Substitutions in a minibinder against SecB

The site on the protein-export protein SecB from Rhodospirillales poses a mixed chemical problem. A strand edge offers backbone hydrogen bonds, while the surface between it and a neighbouring helix combines nonpolar side chains with charged ones. A binder must cover the greasy parts without stranding polar groups away from water. Every structure and outcome described here is a computational prediction, not a measurement.

Target sequence: MPSLGGGPTTPEPVLPPLVLSTQYVRDLSFRVPGAPGVYAMQPLQPHVTVQLDVQARQAQENHPVFEVALLIKCSATTHRPAEGQEPPQTAFLLELAYCGIFTLQNVMQAAVEPLLLAECPRLLFPFARSVLADITREAGFPPVMLQPIDFVAMLQTRKLAQGTTAPAPDSQPEQDTGAAAPS

Starting minibinder, 69 residues: DDSVLEVTYRRPGIELHLRRDPRDNGDFELTLRSNSPAGHDVFLRFLRAFRRNRPGDPEELLAFFRELQ

Here is the predicted structure of the unmutated complex.
Amino acid sequence: MPSLGGGPTTPEPVLPPLVLSTQYVRDLSFRVPGAPGVYAMQPLQPHVTVQLDVQARQAQENHPVFEVALLIKCSATTHRPAEGQEPPQTAFLLELAYCGIFTLQNVMQAAVEPLLLAECPRLLFPFARSVLADITREAGFPPVMLQPIDFVAMLQTRKLAQGTTAPAPDSQPEQDTGAAAPS
Amino acid sequence: DDSVLEVTYRRPGIELHLRRDPRDNGDFELTLRSNSPAGHDVFLRFLRAFRRNRPGDPEELLAFFRELQ
């Protein structure tokens, strides 16, 4: 009769500090200035600059349930800006808010911010990366493929900027290595 | 009036909006607001139709939007 008493004795599972219950594209905006003419350009290989940001808000009052948004802005131009060249034309503009609903479980207050602003976006990133590639490919451009991001480093950079000066628009990391970073 | 074209598609939890202003170099903007995992698929279906339709014909774009409704 021991088989009727259940299986082997196992420890109760430790609850994870984060539970992701759903994820979705909350906002998406796509523009092609100068369509349809931009598609006739040869070669169709736009220069793409990507900006990322993370935001979190409480999704359920009086509960540890949060919406975390991974915010992505892509600006694509016909060629890279260079001295002595005419300004590039915009090929496309894309803004994406990729969101997930997370519940924090048995989390110390000091860990809330790193979980919401570093770990949650790390979990969302592969999906947001895929969405961005799908959208740009389906729009008729070479797909934009984001490079991996260290969200812990991004959070630390953001906190240093807040502690030394008023927040600046350029305190957020960019995928384009040509962007000048102040201090 | 053919200066600005706006069309909206709505379902529960999904809103897709097209705005086209031919005065702004033929610019168009397609936006999605959603709280549903299905919203991404609706957006991609429209983009696929847009690409197939070869942009610059607003009457064909409106026809595809009406079919989604």

At the start, the binder's third strand pairs with the target strand, backbone to backbone, through binder Phe28, Leu30, Leu32 and Ser34. The binder's first helix lays Phe43, Leu44 and Leu47 around target Ile135. Binder Asp27 forms a salt bridge with target Arg31, as does binder Arg48 with target Glu138. All substitutions are in the binder, and each mutant is built from the running best, initially this design.

The first mutant has alanine in place of Asp24, methionine in place of Asn35, and valine in place of both Phe43 and Arg48. Its predicted affinity trails that of the running best by a wide margin. No reliable bound arrangement emerges, so only the old contacts offer clues. The two loop positions had little or no target contact, but in the helix Phe43 rested against target Leu28, Phe30 and Ile135, and Arg48 paired with target Glu138. Short, uncharged valine probably serves neither role.

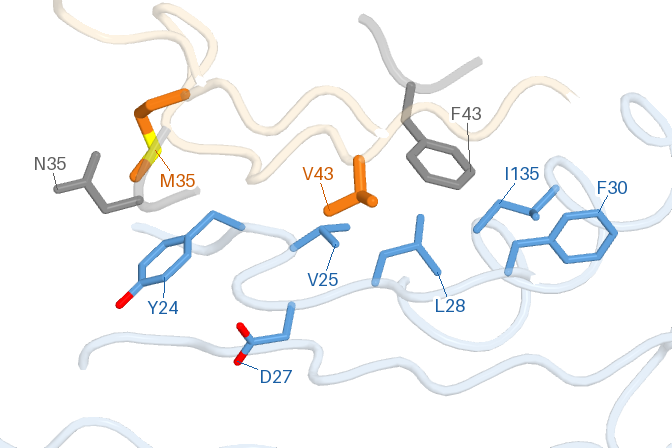
Valine in place of Phe43 and methionine in place of Asn35 are overlaid on the earlier pose near target Tyr24, Leu28, Phe30 and Ile135, with old side chains gray, new ones orange and target residues blue. Only one of the repeated predictions is pictured each time, with dashes for its possible hydrogen bonds; the text counts only contacts that most of the models share.

Here is the computed call for tyrosine in place of Phe28, aspartate in place of Glu29, phenylalanine in place of Leu32 and isoleucine in place of Leu47: binding is sharply down. The binder shifts on the target. Along its strand, Tyr28 only grazes its neighbours, Asp29 lacks the hydrogen bond to target Ser29, and Phe32 loses packing against target Leu28. Helix residue 47 leaves the patch around target Ile135 for target Asp134, and the salt bridge to target Arg31 breaks. No one substitution can be blamed.

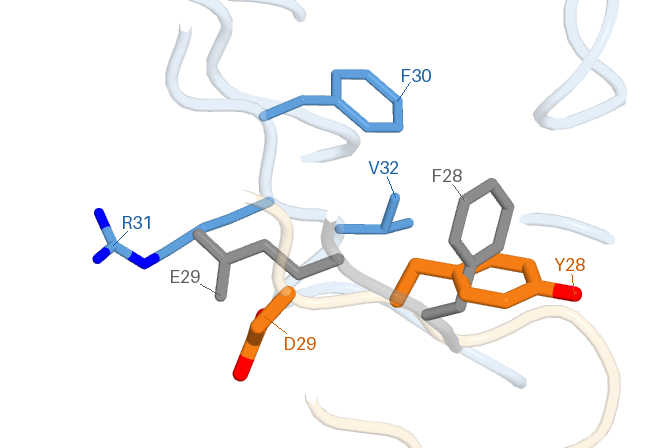
Tyrosine in place of Phe28 and aspartate in place of Glu29 appear near target Phe30, Arg31 and Val32, with the old binder overlaid on the new pose.

The predicted effect of valine in place of Ser34 and tryptophan in place of Arg51 is that binding gets much weaker. The mutant cannot be placed with confidence. Strand residue Ser34 had bonded through its backbone to target Arg26, and helix residue Arg51 to the backbone of target Glu138. Branching at the one position or a bulky ring at the other may disturb the fit.

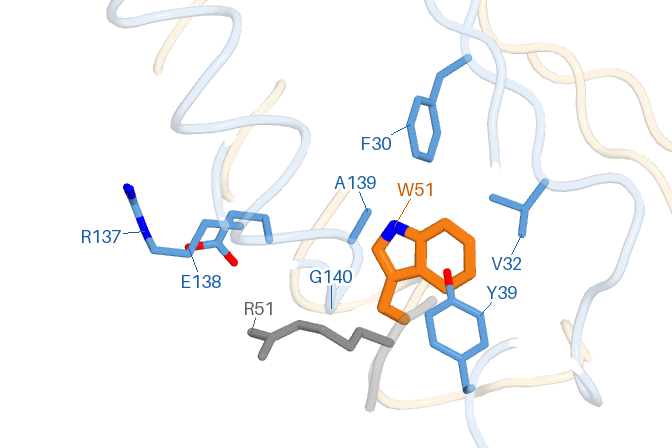
Tryptophan in place of Arg51 is shown with target Tyr39, Glu138, Ala139 and Gly140.

Substituting tyrosine in place of Phe28 and aspartate in place of Ser36 enhances predicted affinity for the target. Binder Tyr28 keeps the ring contacts with target Phe30 and Val32, reaches target Ala35 and hydrogen-bonds to target Tyr39. Loop position 36 only brushes target Tyr24 before and after, and binder Leu47 loses contact with target Phe30. A ring with a polar tip plausibly suits this spot, though tyrosine is not tested alone and also appeared in the shifted mutant. Both substitutions are carried into the new running best.

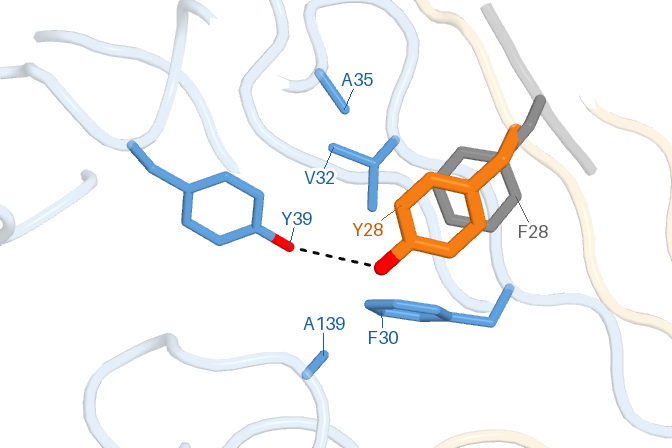
Tyrosine in place of Phe28 is shown with target Phe30, Val32, Ala35 and Tyr39.

The mutant with phenylalanine in place of Leu32 and valine in place of Asp36 seems, as modelled, to bind far less strongly than the running best. Strand residue Phe32 keeps leucine's contacts with target Val25 and Leu28, while Val36 loses only a glancing touch. Farther off, binder Glu29 releases target Ser29, and binder Leu44 comes away from target Ile135 and Glu138. The larger ring may upset how strand and helix sit together.

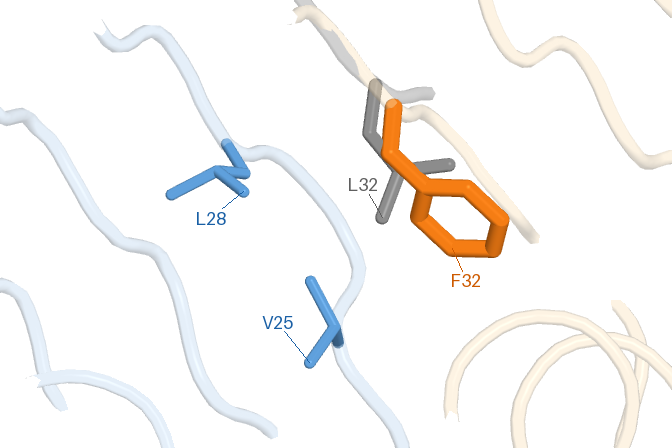
Phenylalanine in place of Leu32 is shown with target Val25 and Leu28.

With tryptophan in place of Tyr28, isoleucine in place of Asn35, threonine in place of His40 and lysine in place of Arg51, the binder is expected to lose affinity relative to the running best. Tryptophan still covers target Phe30 and Val32 but misses target Ala35 and Tyr39, and Ile35 loosens the loop's contact with target Tyr24. In the binder helix, Thr40 lacks histidine's hydrogen bond to target Asp134, and Lys51 lacks arginine's bonds to the backbone of target Glu138 and Ala139. These losses cannot be weighed separately.

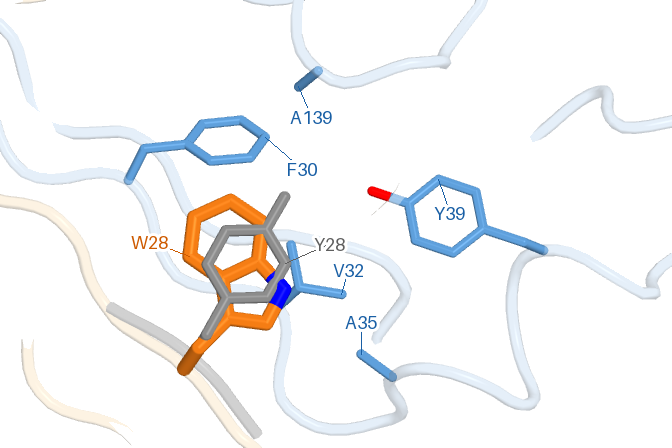
Tryptophan in place of Tyr28 is shown with target Phe30, Val32, Ala35 and Tyr39.

The computed affinity conferred by tryptophan in place of Tyr28 and aspartate in place of Glu29 falls far below that of the running best. Tryptophan again gives up target Ala35 and Tyr39. Aspartate stays against target Arg31 but makes no hydrogen bond to target Ser29. It has glutamate's charge on a chain one carbon shorter, which suggests that reach matters at this strand position.

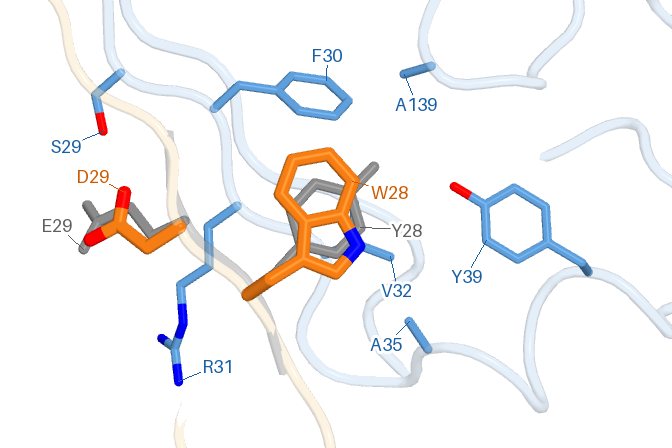
Tryptophan in place of Tyr28 and aspartate in place of Glu29 are shown with target Ser29, Phe30, Arg31 and Tyr39.

For lysine in place of Leu30 and leucine in place of Arg48, the call is that predicted binding is far down. Binder Lys30 keeps the backbone bond to target Phe30, but Leu48 cannot pair with target Glu138 and has no lasting contact. Binder Tyr28 also loses its hold on target Phe30 and Val32. New contacts, including a salt bridge from binder Asp24 to target Arg31, apparently do not compensate for a loosened strand end and the missing helix charge.

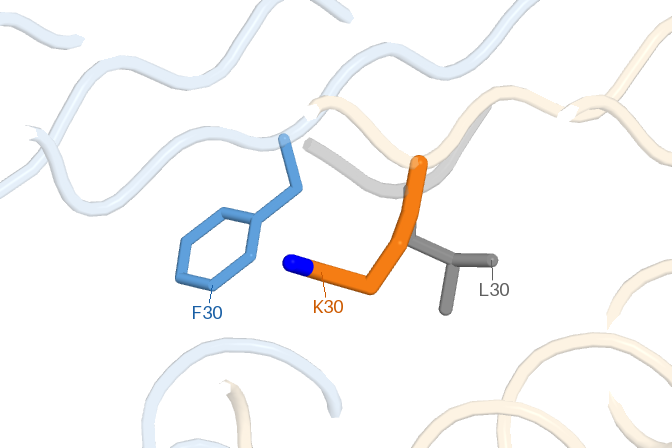
Lysine in place of Leu30 is shown with target Phe30.

The expected effect of serine in place of Leu30, phenylalanine in place of Leu32, tyrosine in place of Leu44 and methionine in place of Arg51 is much weaker binding. Both strand positions keep their backbone bonds. Binder Tyr44 hydrogen-bonds to target Asp134 but trades target Ile135 and Glu138 for Val131, while binder Met51 lies against target Phe30 and Glu138 without arginine's hydrogen bonds. The bonds to target Ser29 and Tyr39 vanish too. Backbone pairing alone appears insufficient when the surrounding side chains rearrange.

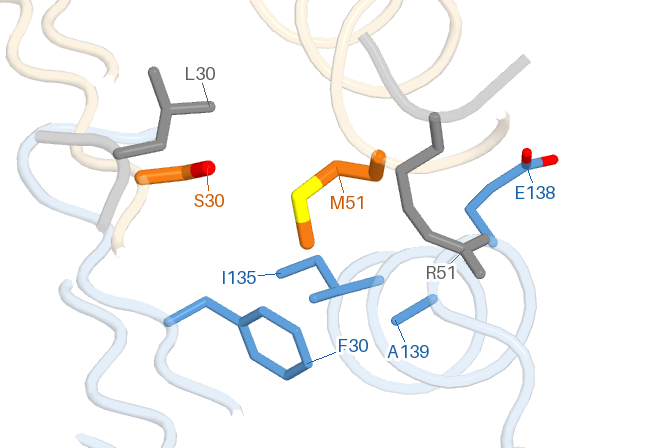
Methionine in place of Arg51 and serine in place of Leu30 appear near target Phe30, Glu138 and Ala139, with the old binder overlaid on the new pose.

Putting phenylalanine in place of Tyr28 and leucine in place of His40 reduces modelled affinity for the target. Phe28 has no hydroxyl to offer target Tyr39 and also leaves target Ala35. Leu40 sits against target Val25 and Val131 but cannot hydrogen-bond to target Asp134. Binder Leu47 gains contact with target Phe30 and Ile135, so added nonpolar packing does not guarantee improvement.

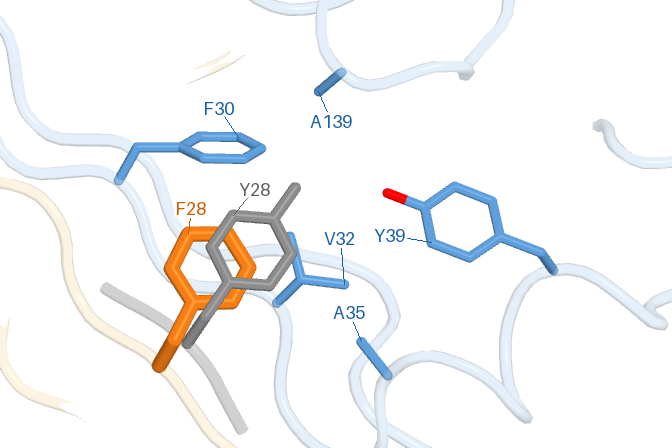
Phenylalanine in place of Tyr28 is shown with target Phe30, Val32, Ala35 and Tyr39.

The mutant with aspartate in place of Gly26, serine in place of Asn35, glutamine in place of His40 and leucine in place of Arg51 is predicted to bind more strongly than the running best. The contacts do not explain this. Loop residue 26 loses its backbone bond to target Ala35, and binder Ser35 and Gln40 only skim the surface. Leu51 keeps a nonpolar contact with target Ala139 without arginine's hydrogen bonds. Even the bond from binder Tyr28 to target Tyr39 disappears, so these polar contacts seem dispensable here. All four substitutions are carried forward.

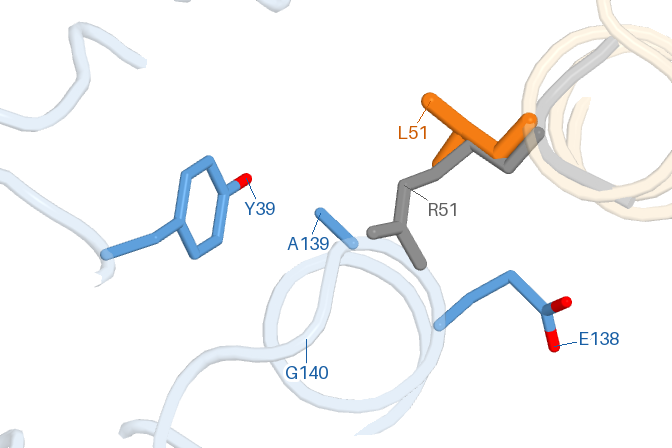
Leucine in place of Arg51 is shown with target Tyr39, Glu138, Ala139 and Gly140.

With phenylalanine in place of Tyr28 and arginine in place of Leu51, the binder shows a computed loss in affinity relative to the running best. Both restore starting residues and add contacts, Phe28 with target Ala35 and Arg51 with target Gly140. However, arginine does not regain its hydrogen bonds, and binder Leu32 stops packing against target Leu28. The cause is unclear, and it cannot be the bond to target Tyr39, which is already absent from the running best.

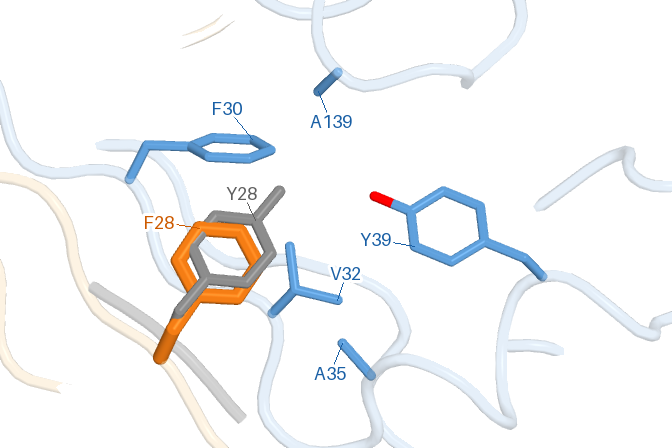
Phenylalanine in place of Tyr28 is shown among target Phe30, Val32, Ala35, Tyr39 and Ala139.

The affinity predicted for tyrosine in place of Glu29, aspartate in place of Ser34, glutamate in place of Leu47 and leucine in place of Arg48 lags far behind that of the running best. No dependable complex is obtained. The helix substitutions remove the positive partner of target Glu138 and put a negative charge beside it, which probably repels. The strand substitutions may also disturb the bonds to target Ser29 and Arg26.

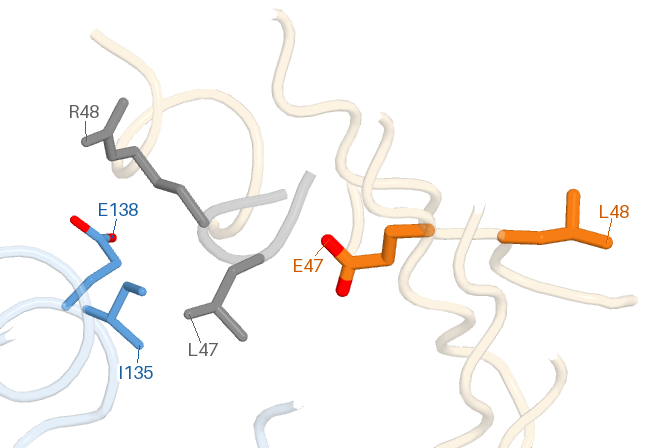
Glutamate in place of Leu47 and leucine in place of Arg48 are overlaid on the earlier pose near target Ile135 and Glu138.

Here is the prediction for tyrosine in place of both Asp27 and Glu29, tryptophan in place of Thr31 and asparagine in place of Leu44: binding is steeply down. The bound position is again uncertain. The binder loses the acidic groups beside target Arg31, and a large ring replaces the small threonine against target Ser29. In the helix, polar asparagine is probably a poor stand-in for leucine against target Ile135.

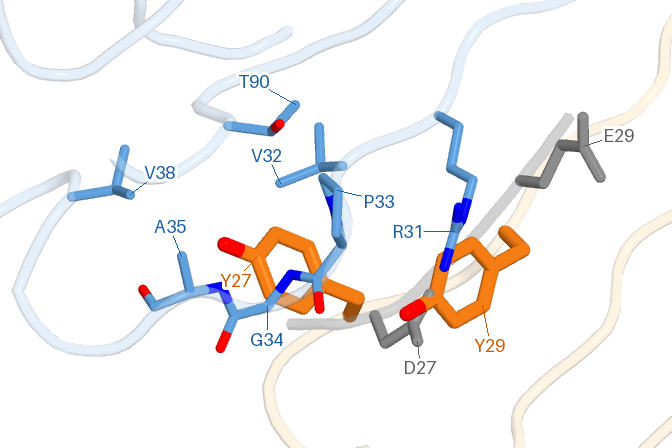
Tyrosines in place of Asp27 and Glu29 are overlaid on the earlier pose near target Arg31, Val32 and Pro33.

The modelled effect of phenylalanine in place of both Tyr28 and Leu30, arginine in place of Asp41 and proline in place of Arg54 is that binding gets far weaker. The backbone bonds at both strand positions survive, but ring 28 leaves target Phe30 and Val32 for Ala35, and binder Glu29 loses its bond to target Ser29. Crowding by the new ring at binder position 30 is one possible cause. Helix position 41 and loop position 54 have no stable target contact before or after, so any effect of theirs is presumably indirect.

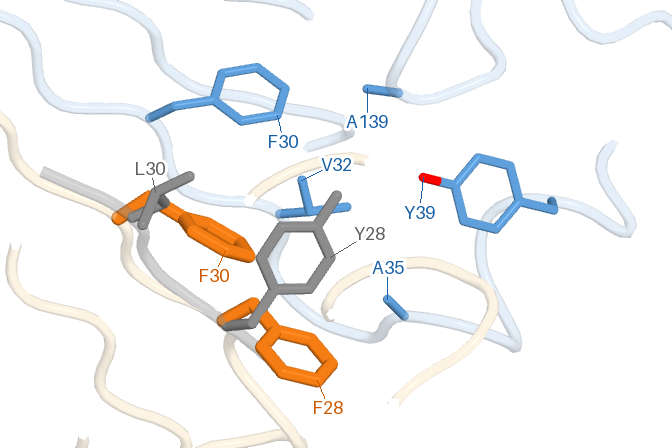
Phenylalanines in place of Tyr28 and Leu30 are shown with target Phe30, Val32, Ala35 and Tyr39.

The best design overall has aspartate in place of Gly26, tyrosine in place of Phe28, serine in place of Asn35, aspartate in place of Ser36, glutamine in place of His40 and leucine in place of Arg51. It is predicted to bind far better than the starting design, and its interface is modelled with confidence.

Final sequence: DDSVLEVTYRRPGIELHLRRDPRDNDDYELTLRSSDPAGQDVFLRFLRAFLRNRPGDPEELLAFFRELQ

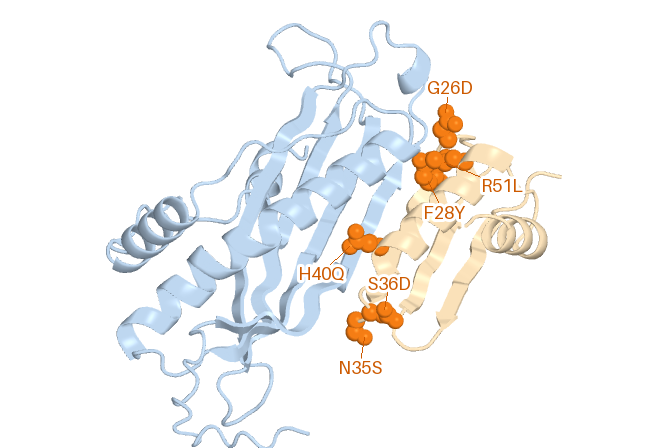
The whole final complex shows the target in pale blue and the binder in pale orange, with side chains that differ from the start as orange spheres.

The predictions favor a binder strand that pairs with the target edge from Arg26 to Val32, through the backbone of binder positions 28, 30, 32 and 34. Side-chain preferences are inferences, since every mutant combines substitutions. On the strand they point to tyrosine at 28 against target Phe30 and Val32, leucines at 30 and 32, and a small residue at 31. They also favor acidic binder residues beside target Arg31, with Asp27 forming the salt bridge and Glu29 long enough to reach target Ser29.

On the binder helix, the predictions favor nonpolar Phe43 and Leu44 over target Ile135, and leucines at 47 and 51 against target Glu138 and Ala139. Binder Arg48, joined in the final design by Arg52, supplies positive charge to target Glu138. The combinations to avoid include those that put tryptophan at binder position 28, enlarge 32, replace Leu30, shorten Glu29, shrink Phe43, or strip the charged partners from target Arg31 and Glu138.